# A helical minibinder on a jacalin-type lectin domain

The target is a jacalin-type lectin domain-containing protein from Laurasiatheria, a member of a fold family known for binding sugars. The binder is an 84-residue minibinder. Every structure and every binding outcome here is computed, not measured, so read each effect as a prediction from modelled structures.

Target sequence: MLLWLTFALLWSPTCWAQQVYGPGGGTYFSTSRDFQNNITGIRVFIGPLGLIKSVQVRYGSSWSEKYGAPGGTLQEIILQQEEHIIGIYGSYRSFLRYLVIYTDRGYSYPFGKDVGNTFIVFPDESDKVLTRVYGHYRPLGITSIGFEWDYPSF

Starting design: GVEVIVELNMKNKFAKALYMMLGHYSKKQGWKLYMSESDKGYYIFRIVDLKKKEADKFEKELKELVKEANVFKEGKDIVIEVKQ

The two are predicted to dock like this:
């Protein structure tokens, strides 16, 4: 029992360049960051089992392709002008279950239901904002999710 | 949907987001979050009702996540100091 915990900690992918939250596995995805446009919207697609299946991000006036498993019911937000995402709360079990987006206008936008293991994510500098979303998915939904933070575009 | 946020008169946008997120996280864990201001120009967030193992674990996680804040324990409480 203890040997497993020690080995798992030594093998943790957190020592690598990209931090993800969730058990992982499946197909990798990443939104294609637009260096000329900020993220202006988020879409989350939620299946009948409450699993977050896929996401889209809006860069400037355009939505990305859908990343993740097909299907689900759409939940969408469009950010106000000059509104940026500066924090994320989420939860997962075998799949991503819940995301809350926090903005620099003091709003929060929840998606899904808060079930399972929780995480919070912040930028390493207070002037950074969300610029990219990445992770993994399987046919039922997103298995891990990660976030890139950088200075906003002008 | 958009959640209606109770007004917080905090000028530092980072501190405001951190406070809201810590509140959400604490509520999920069964902890309580309090906020005050120091006379030295800091917001002080205090999380209480943690067990010792929870406090040890979460302090370490917070120090890694929030490098622009001073995070430490007082007993089993977690204290976060953020510049105004």
């Amino acid at each position: 029992m203890l040997l497993w915990l020690t080995f798992a900690l030594l093998w943790s992918p957190t020592c690598w360049a990209q931090q993800v939250y969730g058990p992982g596995g499946g197909t990798y995805f990443s939104t294609s960051r637009d260096f000329q446009n900020n993220i202006t919207g988020i879409r989350v697609f939620i299946g009948p089992l409450g699993l977050i299946k896929s996401v889209q991000v809006r860069y400037g006036s355009s939505w990305s392709e859908k990343y993740g498993a097909p299907g689900g019911t759409l939940q969408e937000i469009i950010l106000q002008q000059e509104e940026h995402i500066i924090g994320i709360y989420g939860s997962y079990r075998s799949f991503l279950r819940y995301l809350v987006i926090y903005t620099d206008r003091g709003y929060s936008y929840p998606f899904g239901k808060d079930v399972g293991n929780t995480f919070i994510v912040f930028p390493d500098e207070s002037d950074k904002v969300l610029t990219r979303v990445y992770g993994h998915y399987r046919p039922l939904g997103i298995t891990s999710i990660g976030f890139e933070w950088d200075y906003p575009s002008f | 949907g958009v959640e209606v946020i109770v007004e917080l008169n905090m000028k530092n946008k980072f501190a405001k987001a951190l406070y809201m997120m810590l509140g959400h996280y604490s509520k999920k864990q069964g902890w309580k979050l309090y906020m005050s201001e120091s006379d030295k120009g800091y917001y002080i967030f205090r999380i209480v009702d943690l067990k010792k193992k929870e406090a040890d674990k979460f302090e370490k996680e917070l120090k890694e996540l929030v490098k622009e804040a001073n995070v430490f324990k007082e007993g089993k409480d977690i204290v976060i100091e953020v510049k105004q």

How does the starting design sit? Its helix 2 lies across the target's strands and does most of the work. In the middle of that helix, binder Met20, Met21, His24 and Tyr25 rest on a surface that includes target Tyr89, Tyr98, Tyr102 and Ile120. Further along, binder Lys28 forms a salt bridge with target Asp114, in a loop, and binder Gln29 hydrogen-bonds to target Thr118. Toward the other end, binder Lys13 lies against target Asp104 and binder Phe14 against target Ser126. Helix 3 adds Leu65, which covers target Ile120, and the loop after it adds Val66 on target Phe122 and Glu68 at target Glu125 and Ser126.

Each mutant below is compared with the incumbent, the best design so far. A replacement is carried forward only when its mutant becomes the new incumbent.

## Helix 3 and the middle of helix 2

Does Leu62→Glu make the binder bind the target better?

Result: No, it is predicted to bind worse, and the incumbent stays. Binder Leu62, on helix 3, only grazes target Ile120. The model gives no reliable placement for the mutant, so its new contacts are unknown. A likely reason is that glutamate brings a negative charge close to a greasy target residue.

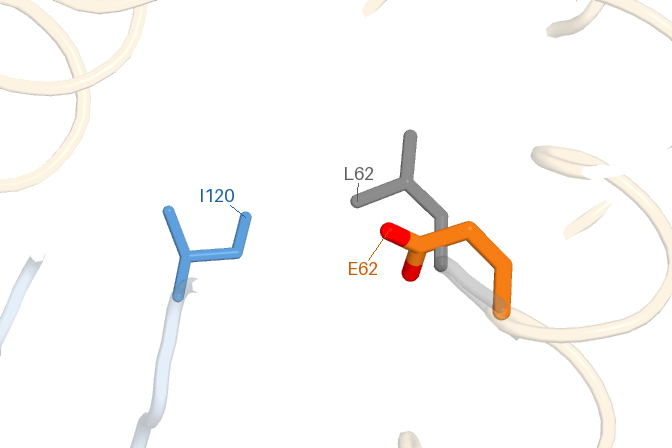
Leu62→Glu laid onto the earlier design's pose, with the old side chain gray, the new one orange and target Ile120 blue. Dashes in these pictures mark polar contacts in a single prediction; the text follows the consensus of the predictions, so the two can differ.

How does the Met21→Leu mutant fare against the target compared with the incumbent?

Result: It fares worse, by prediction, and is set aside. Binder Met21 sits mid-helix 2, touching target Gly87, Ile88, Tyr102, Ile120 and Phe122. Leucine is also greasy, but branched and less flexible, and may fit this crowded spot less well. No dependable pose emerges to show which contacts change.

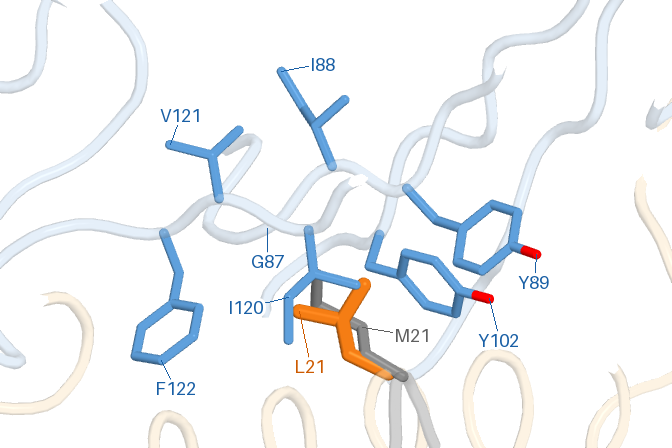
Met21→Leu, shown with target Tyr102, Ile120 and Phe122 among the surrounding residues.

Does Lys28→Glu compromise binding relative to the incumbent?

Result: Yes, the prediction is a large loss, so lysine stays. Binder Lys28 pairs its positive charge with target Asp114, hydrogen-bonds to that residue's backbone and also lies against target Thr118. Glutamate reverses the charge, which probably turns attraction into repulsion. The mutant's own pose is too uncertain to read.

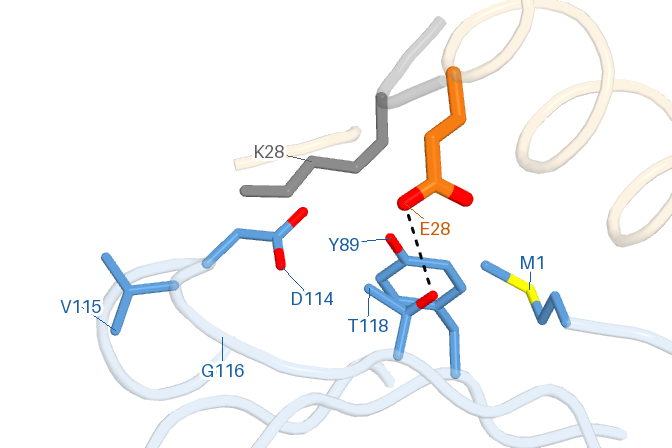
Lys28→Glu, shown with target Asp114, Gly116 and Thr118 among the surrounding residues.

Is the Leu65→Phe mutant a weaker or stronger partner for the target?

Result: Weaker, the model suggests, and the incumbent is unchanged. Binder Leu65 covers target Ile120 from helix 3. Phenylalanine is greasy too, but larger, and there may be no room for it. Without a trustworthy pose, that stays an inference.

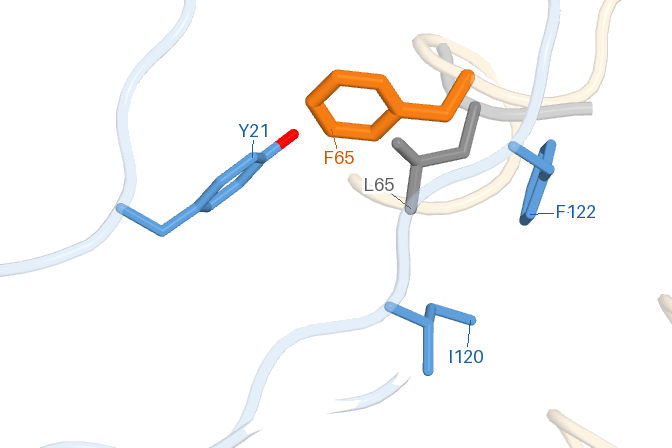
Leu65→Phe, shown with target Tyr21, Ile120 and Phe122.

## Along helix 2 and out to the rim

Do Leu18→Ile + Met20→Lys + Tyr25→Val + Glu68→Arg together make the binder bind the target better?

Result: No, it is predicted to bind far worse, and none of the four is kept. In the incumbent, binder Leu18 meets target Phe122, and Met20 meets target Tyr102 and Gly106. Tyr25 lies on target Tyr89, Thr118 and Ile120, while Glu68 hydrogen-bonds to target Ser126. The mutant has no clear pose. Valine's loss of an aromatic ring may matter, as may lysine's charge, but the four changes cannot be separated.

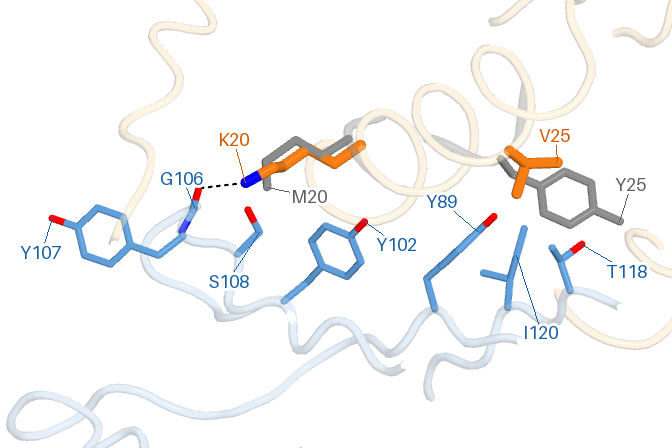
Met20→Lys and Tyr25→Val, shown with target Tyr89, Tyr102, Gly106, Thr118 and Ile120 among the surrounding residues.

How does the Glu3→Lys mutant fare beside the incumbent?

Result: It is expected to fare worse, and glutamate remains. Binder Glu3, on helix 1, has only a marginal touch on target Ser108. The replacement reverses its charge, but so slight a contact does not explain the loss, and the model offers no firm pose to add detail.

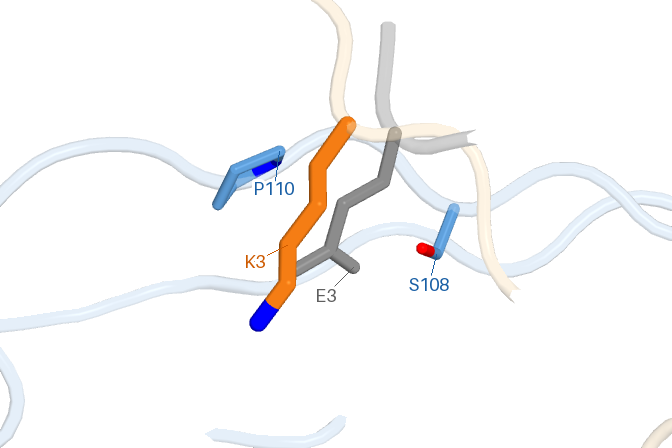
Glu3→Lys, shown with target Ser108 and Pro110.

Does Phe58→Trp compromise binding relative to the incumbent?

Result: Yes, binding is predicted to weaken, and phenylalanine stays. Binder Phe58, on helix 3, just reaches target Ile120. Tryptophan keeps the aromatic character but is larger, so crowding is one possible cause. The mutant's contacts cannot be read with confidence.

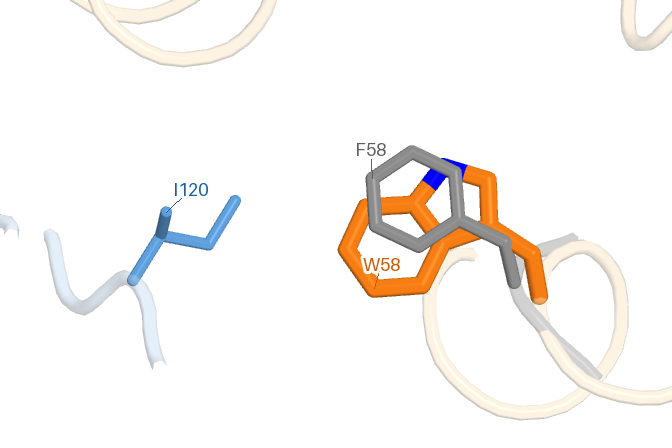
Phe58→Trp, shown with target Ile120.

Is the Lys13→Arg + Phe14→Tyr + His24→Met + Lys28→Asp mutant a weaker or stronger partner?

Result: Much weaker, according to the prediction, so all four are dropped. Binder Lys13 and Phe14 start out against target Asp104 and Ser126. His24 sits between target Tyr89 and Tyr98 and hydrogen-bonds to target Tyr102, and Lys28 holds its salt bridge to target Asp114. Aspartate at position 28 would put like charges together, a plausible contributor. With no settled pose and four changes at once, no single one can be blamed.

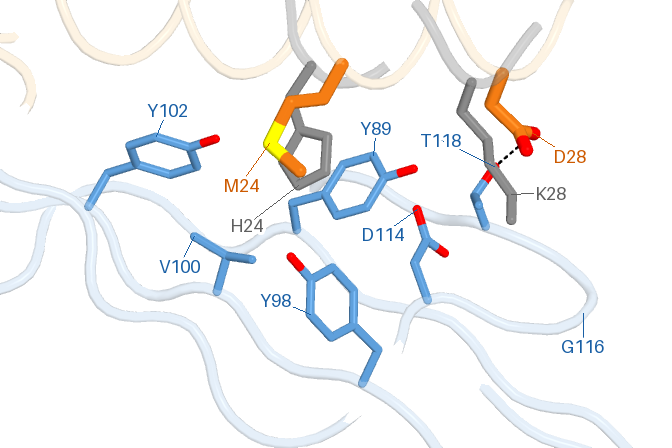
His24→Met and Lys28→Asp, shown with target Tyr89, Tyr98, Tyr102 and Asp114 among the surrounding residues.

## The centre of helix 2 and its two ends

Does Met21→Ala make the binder bind the target better?

Result: Yes, predicted binding goes up by a large margin, and this mutant becomes the incumbent. Alanine keeps contact with target Tyr102 and Phe122 but gives up Gly87, Ile88 and Ile120. Around it, binder Phe14 gains target Phe122 and Pro123, and His24 trades its hydrogen bond to target Tyr102 for one to target Asp114. Binder Val66 lets go of target Phe122. The smaller side chain may relieve crowding and let its neighbours settle.

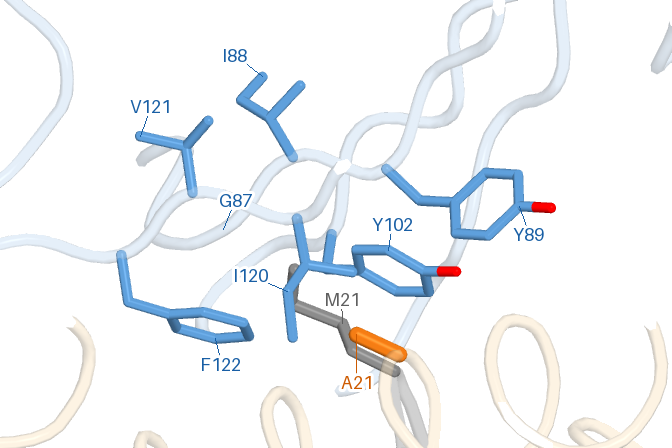
Met21→Ala, shown with target Gly87, Ile88, Tyr102, Ile120 and Phe122 among the surrounding residues.

How does the His24→Tyr mutant fare against the target compared with the new incumbent?

Result: It fares far worse, by prediction, and histidine stays. Binder His24 lies against target Tyr89 and Tyr98 and now hydrogen-bonds to target Asp114. Tyrosine is aromatic and polar as well, but bulkier, and may not fit the same space. No pose is firm enough to confirm this.

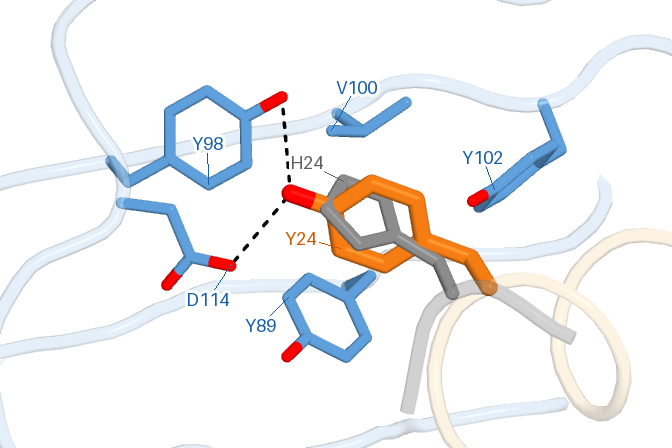
His24→Tyr, shown with target Tyr89, Tyr98, Tyr102 and Asp114 among the surrounding residues.

Does Lys13→Pro compromise binding relative to the incumbent?

Result: No, it is a predicted improvement, and proline is carried forward with Ala21. Position 13 lies toward the start of helix 2, and proline still rests on target Asp104. Nearby, binder Ala17 gains target Tyr102 and Phe122, while Tyr25 loses target Phe119. Proline gives up a positive charge beside an acidic residue, so charge does not account for the gain, and the contacts explain it only in part.

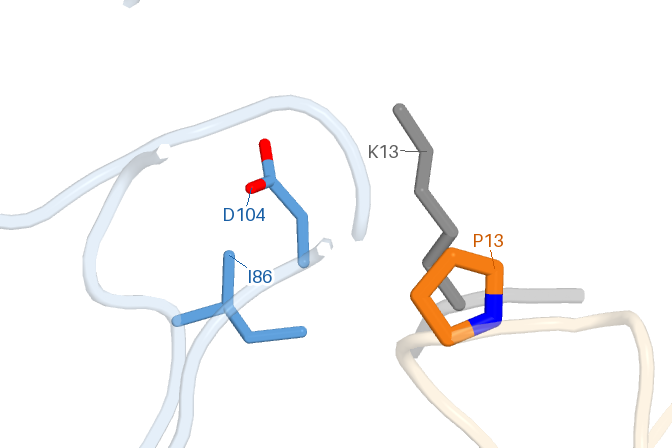
Lys13→Pro, shown with target Ile86 and Asp104.

Is the Lys28→Glu mutant, now built on the improved incumbent, a weaker or stronger partner?

Result: Far weaker, the prediction says, and lysine is retained. In this incumbent, binder Lys28 forms a salt bridge with target Asp114 and hydrogen-bonds to the backbones of target Asp114 and Gly116. This time the mutant's contacts can be read: Glu28 remains beside target Asp114, negative against negative. Repulsion is the natural inference.

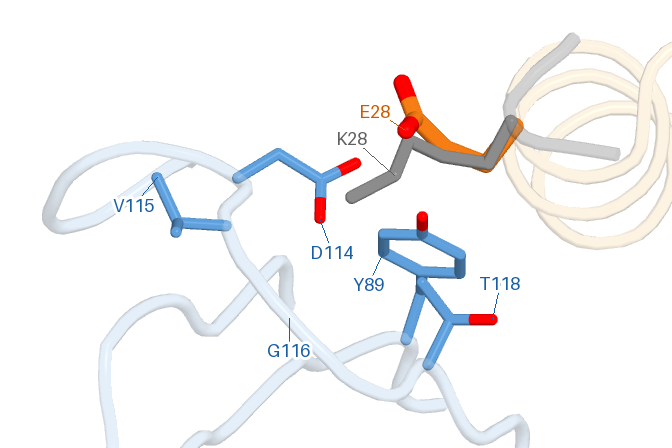
Lys28→Glu on the newer incumbent, shown with target Asp114, Gly116 and Thr118 among the surrounding residues.

Do Phe14→Val + Lys16→Arg + Tyr25→Phe + Leu65→Ala together give better binding?

Result: No, the mutant is predicted to bind far worse, and nothing is kept. Val14 holds target Ser126 but loses Phe122. Arg16 swaps contact with target Gly106 for a hydrogen bond to the backbone of target Asp104. Phe25 keeps all of tyrosine's neighbours. Ala65 no longer covers target Ile120, though its backbone bonds with that of target Phe122. Elsewhere, binder Gln29 loses its hydrogen bond to target Thr118. Smaller greasy side chains at 14 and 65 may cost contact, but the shares cannot be assigned.

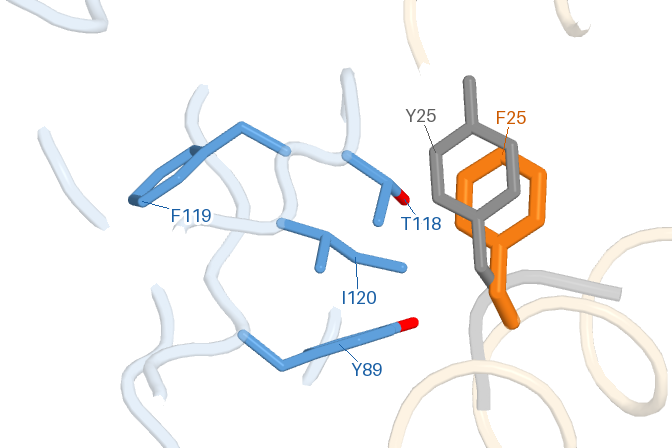
Tyr25→Phe, shown with target Tyr89, Thr118, Phe119 and Ile120.

## Helix 3 and the loop that follows

How does the Leu65→Asn mutant fare compared with the incumbent?

Result: It fares better in the model and becomes the new incumbent, joining Pro13 and Ala21. Asparagine gives up leucine's packing on target Ile120. In return, its side chain hydrogen-bonds to target Tyr21 and to the backbone of target Ile120, and it lies against target Tyr21 and Val121. Its backbone also pairs with that of target Phe122. A compact polar group probably suits this spot because it can bond where leucine cannot.

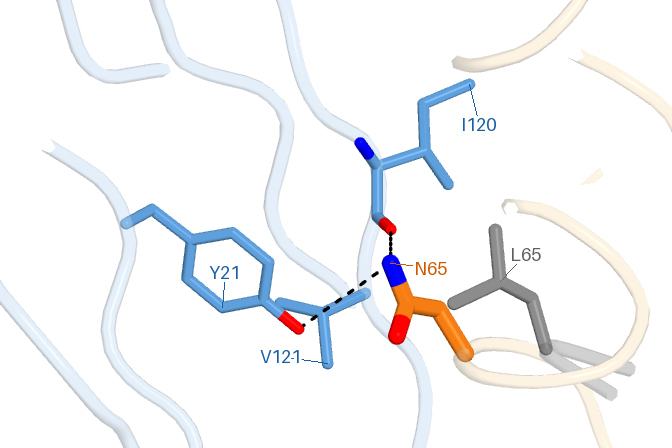
Leu65→Asn, shown with target Tyr21, Ile120 and Val121.

Does Glu64→Lys compromise binding relative to the incumbent?

Result: No, it is predicted to match it, and the incumbent stays as it is. Binder Glu64, on helix 3, has no lasting contact with the target. Lysine picks up a hydrogen bond to target Gln19, yet this brings no predicted gain. One added polar contact at the edge may simply count for little.

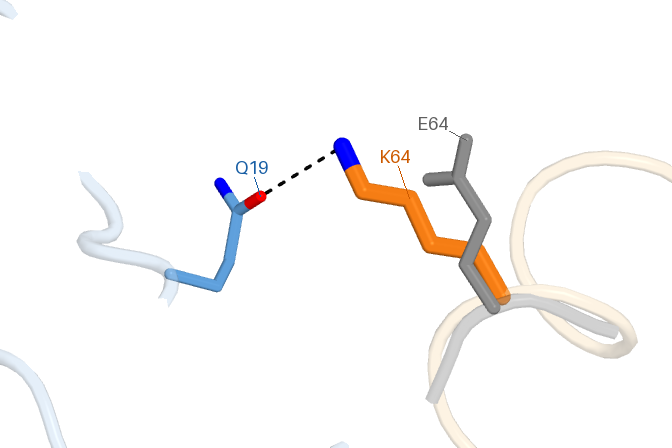
Glu64→Lys, shown with target Gln19.

Is the Phe14→Tyr + Lys16→Arg + Glu61→Met + Glu68→Leu mutant a weaker or stronger partner?

Result: Stronger, it appears from the prediction, and all four replacements are carried forward. Tyr14 loses target Phe122 but keeps Pro123 and Ser126, reaches Ile86 and Asp127, and hydrogen-bonds to the backbone of target Lys128. Arg16 keeps target Gly106 and adds a hydrogen bond to the backbone of target Asp104. Met61 exchanges a hydrogen bond to the backbone of target Ile120 for packing on Phe119 and Ile120. Leu68 leaves target Glu125 and Ser126 for Phe122 and Pro123. Greasy side chains at 61 and 68 may suit these greasy neighbours, but the four changes are not isolated.

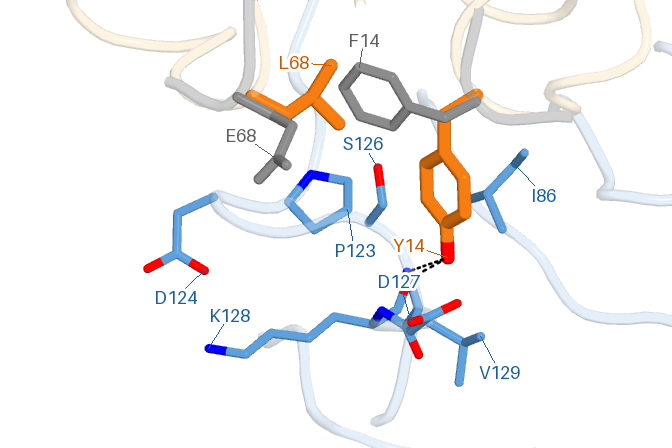
Phe14→Tyr and Glu68→Leu, shown with target Ile86, Pro123, Ser126, Asp127 and Lys128 among the surrounding residues.

This last mutant is the overall best, with predicted binding far above that of the starting design. It carries Lys13→Pro + Phe14→Tyr + Lys16→Arg + Met21→Ala + Glu61→Met + Leu65→Asn + Glu68→Leu.

Final design: GVEVIVELNMKNPYARALYMALGHYSKKQGWKLYMSESDKGYYIFRIVDLKKKEADKFEKMLKENVKLANVFKEGKDIVIEVKQ

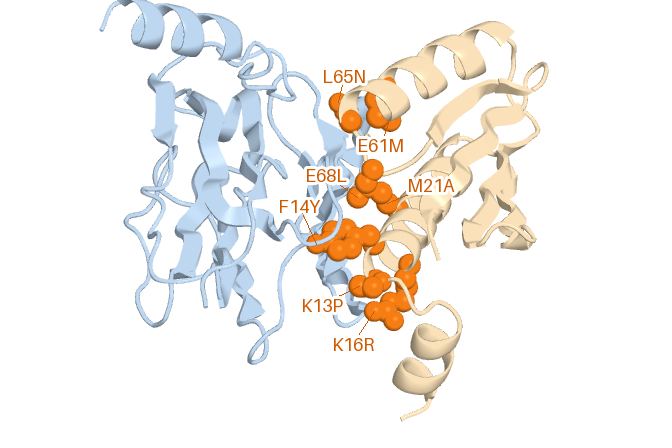
The whole final complex, with the target pale blue, the binder pale orange and the side chains that differ from the start as orange spheres.

## What this target wants from a binder

Which positions carry the interface? The predictions favor a helix 2 that runs across the strands, supported by helix 3 and the loop after it. The clearest demand is a positive charge at binder position 28, facing target Asp114. Glutamate there is predicted to be very costly in two different incumbents, and aspartate appears in a losing combination, so acidic side chains are best avoided.

What suits the centre? At position 21 the predictions favor small alanine over methionine, and methionine over leucine. At 24 they favor histidine, between target Tyr89 and Tyr98, over bulkier tyrosine. Tyr25 is worth keeping for its broad contact, although valine and phenylalanine were tried there only within losing combinations.

What suits helix 3? Position 65 favors asparagine, which can hydrogen-bond near target Tyr21 and Ile120. Phenylalanine is predicted to be worse than leucine, and alanine appears only in a losing group. Glutamate at 62 and tryptophan at 58 are also disfavored, while the charge at 64 seems to matter little.

What about the ends? Proline at 13 is favored, though the reason is unclear. Tyr14, Arg16, Met61 and Leu68 succeed as a set, so their separate worth is unknown. Tyrosine at 14 and arginine at 16 each also appear in a losing combination, which makes their value depend on context or on their companions. A greasy side chain at 61 and 68, near target Phe119, Ile120, Phe122 and Pro123, is a reasonable starting guess, not a settled rule.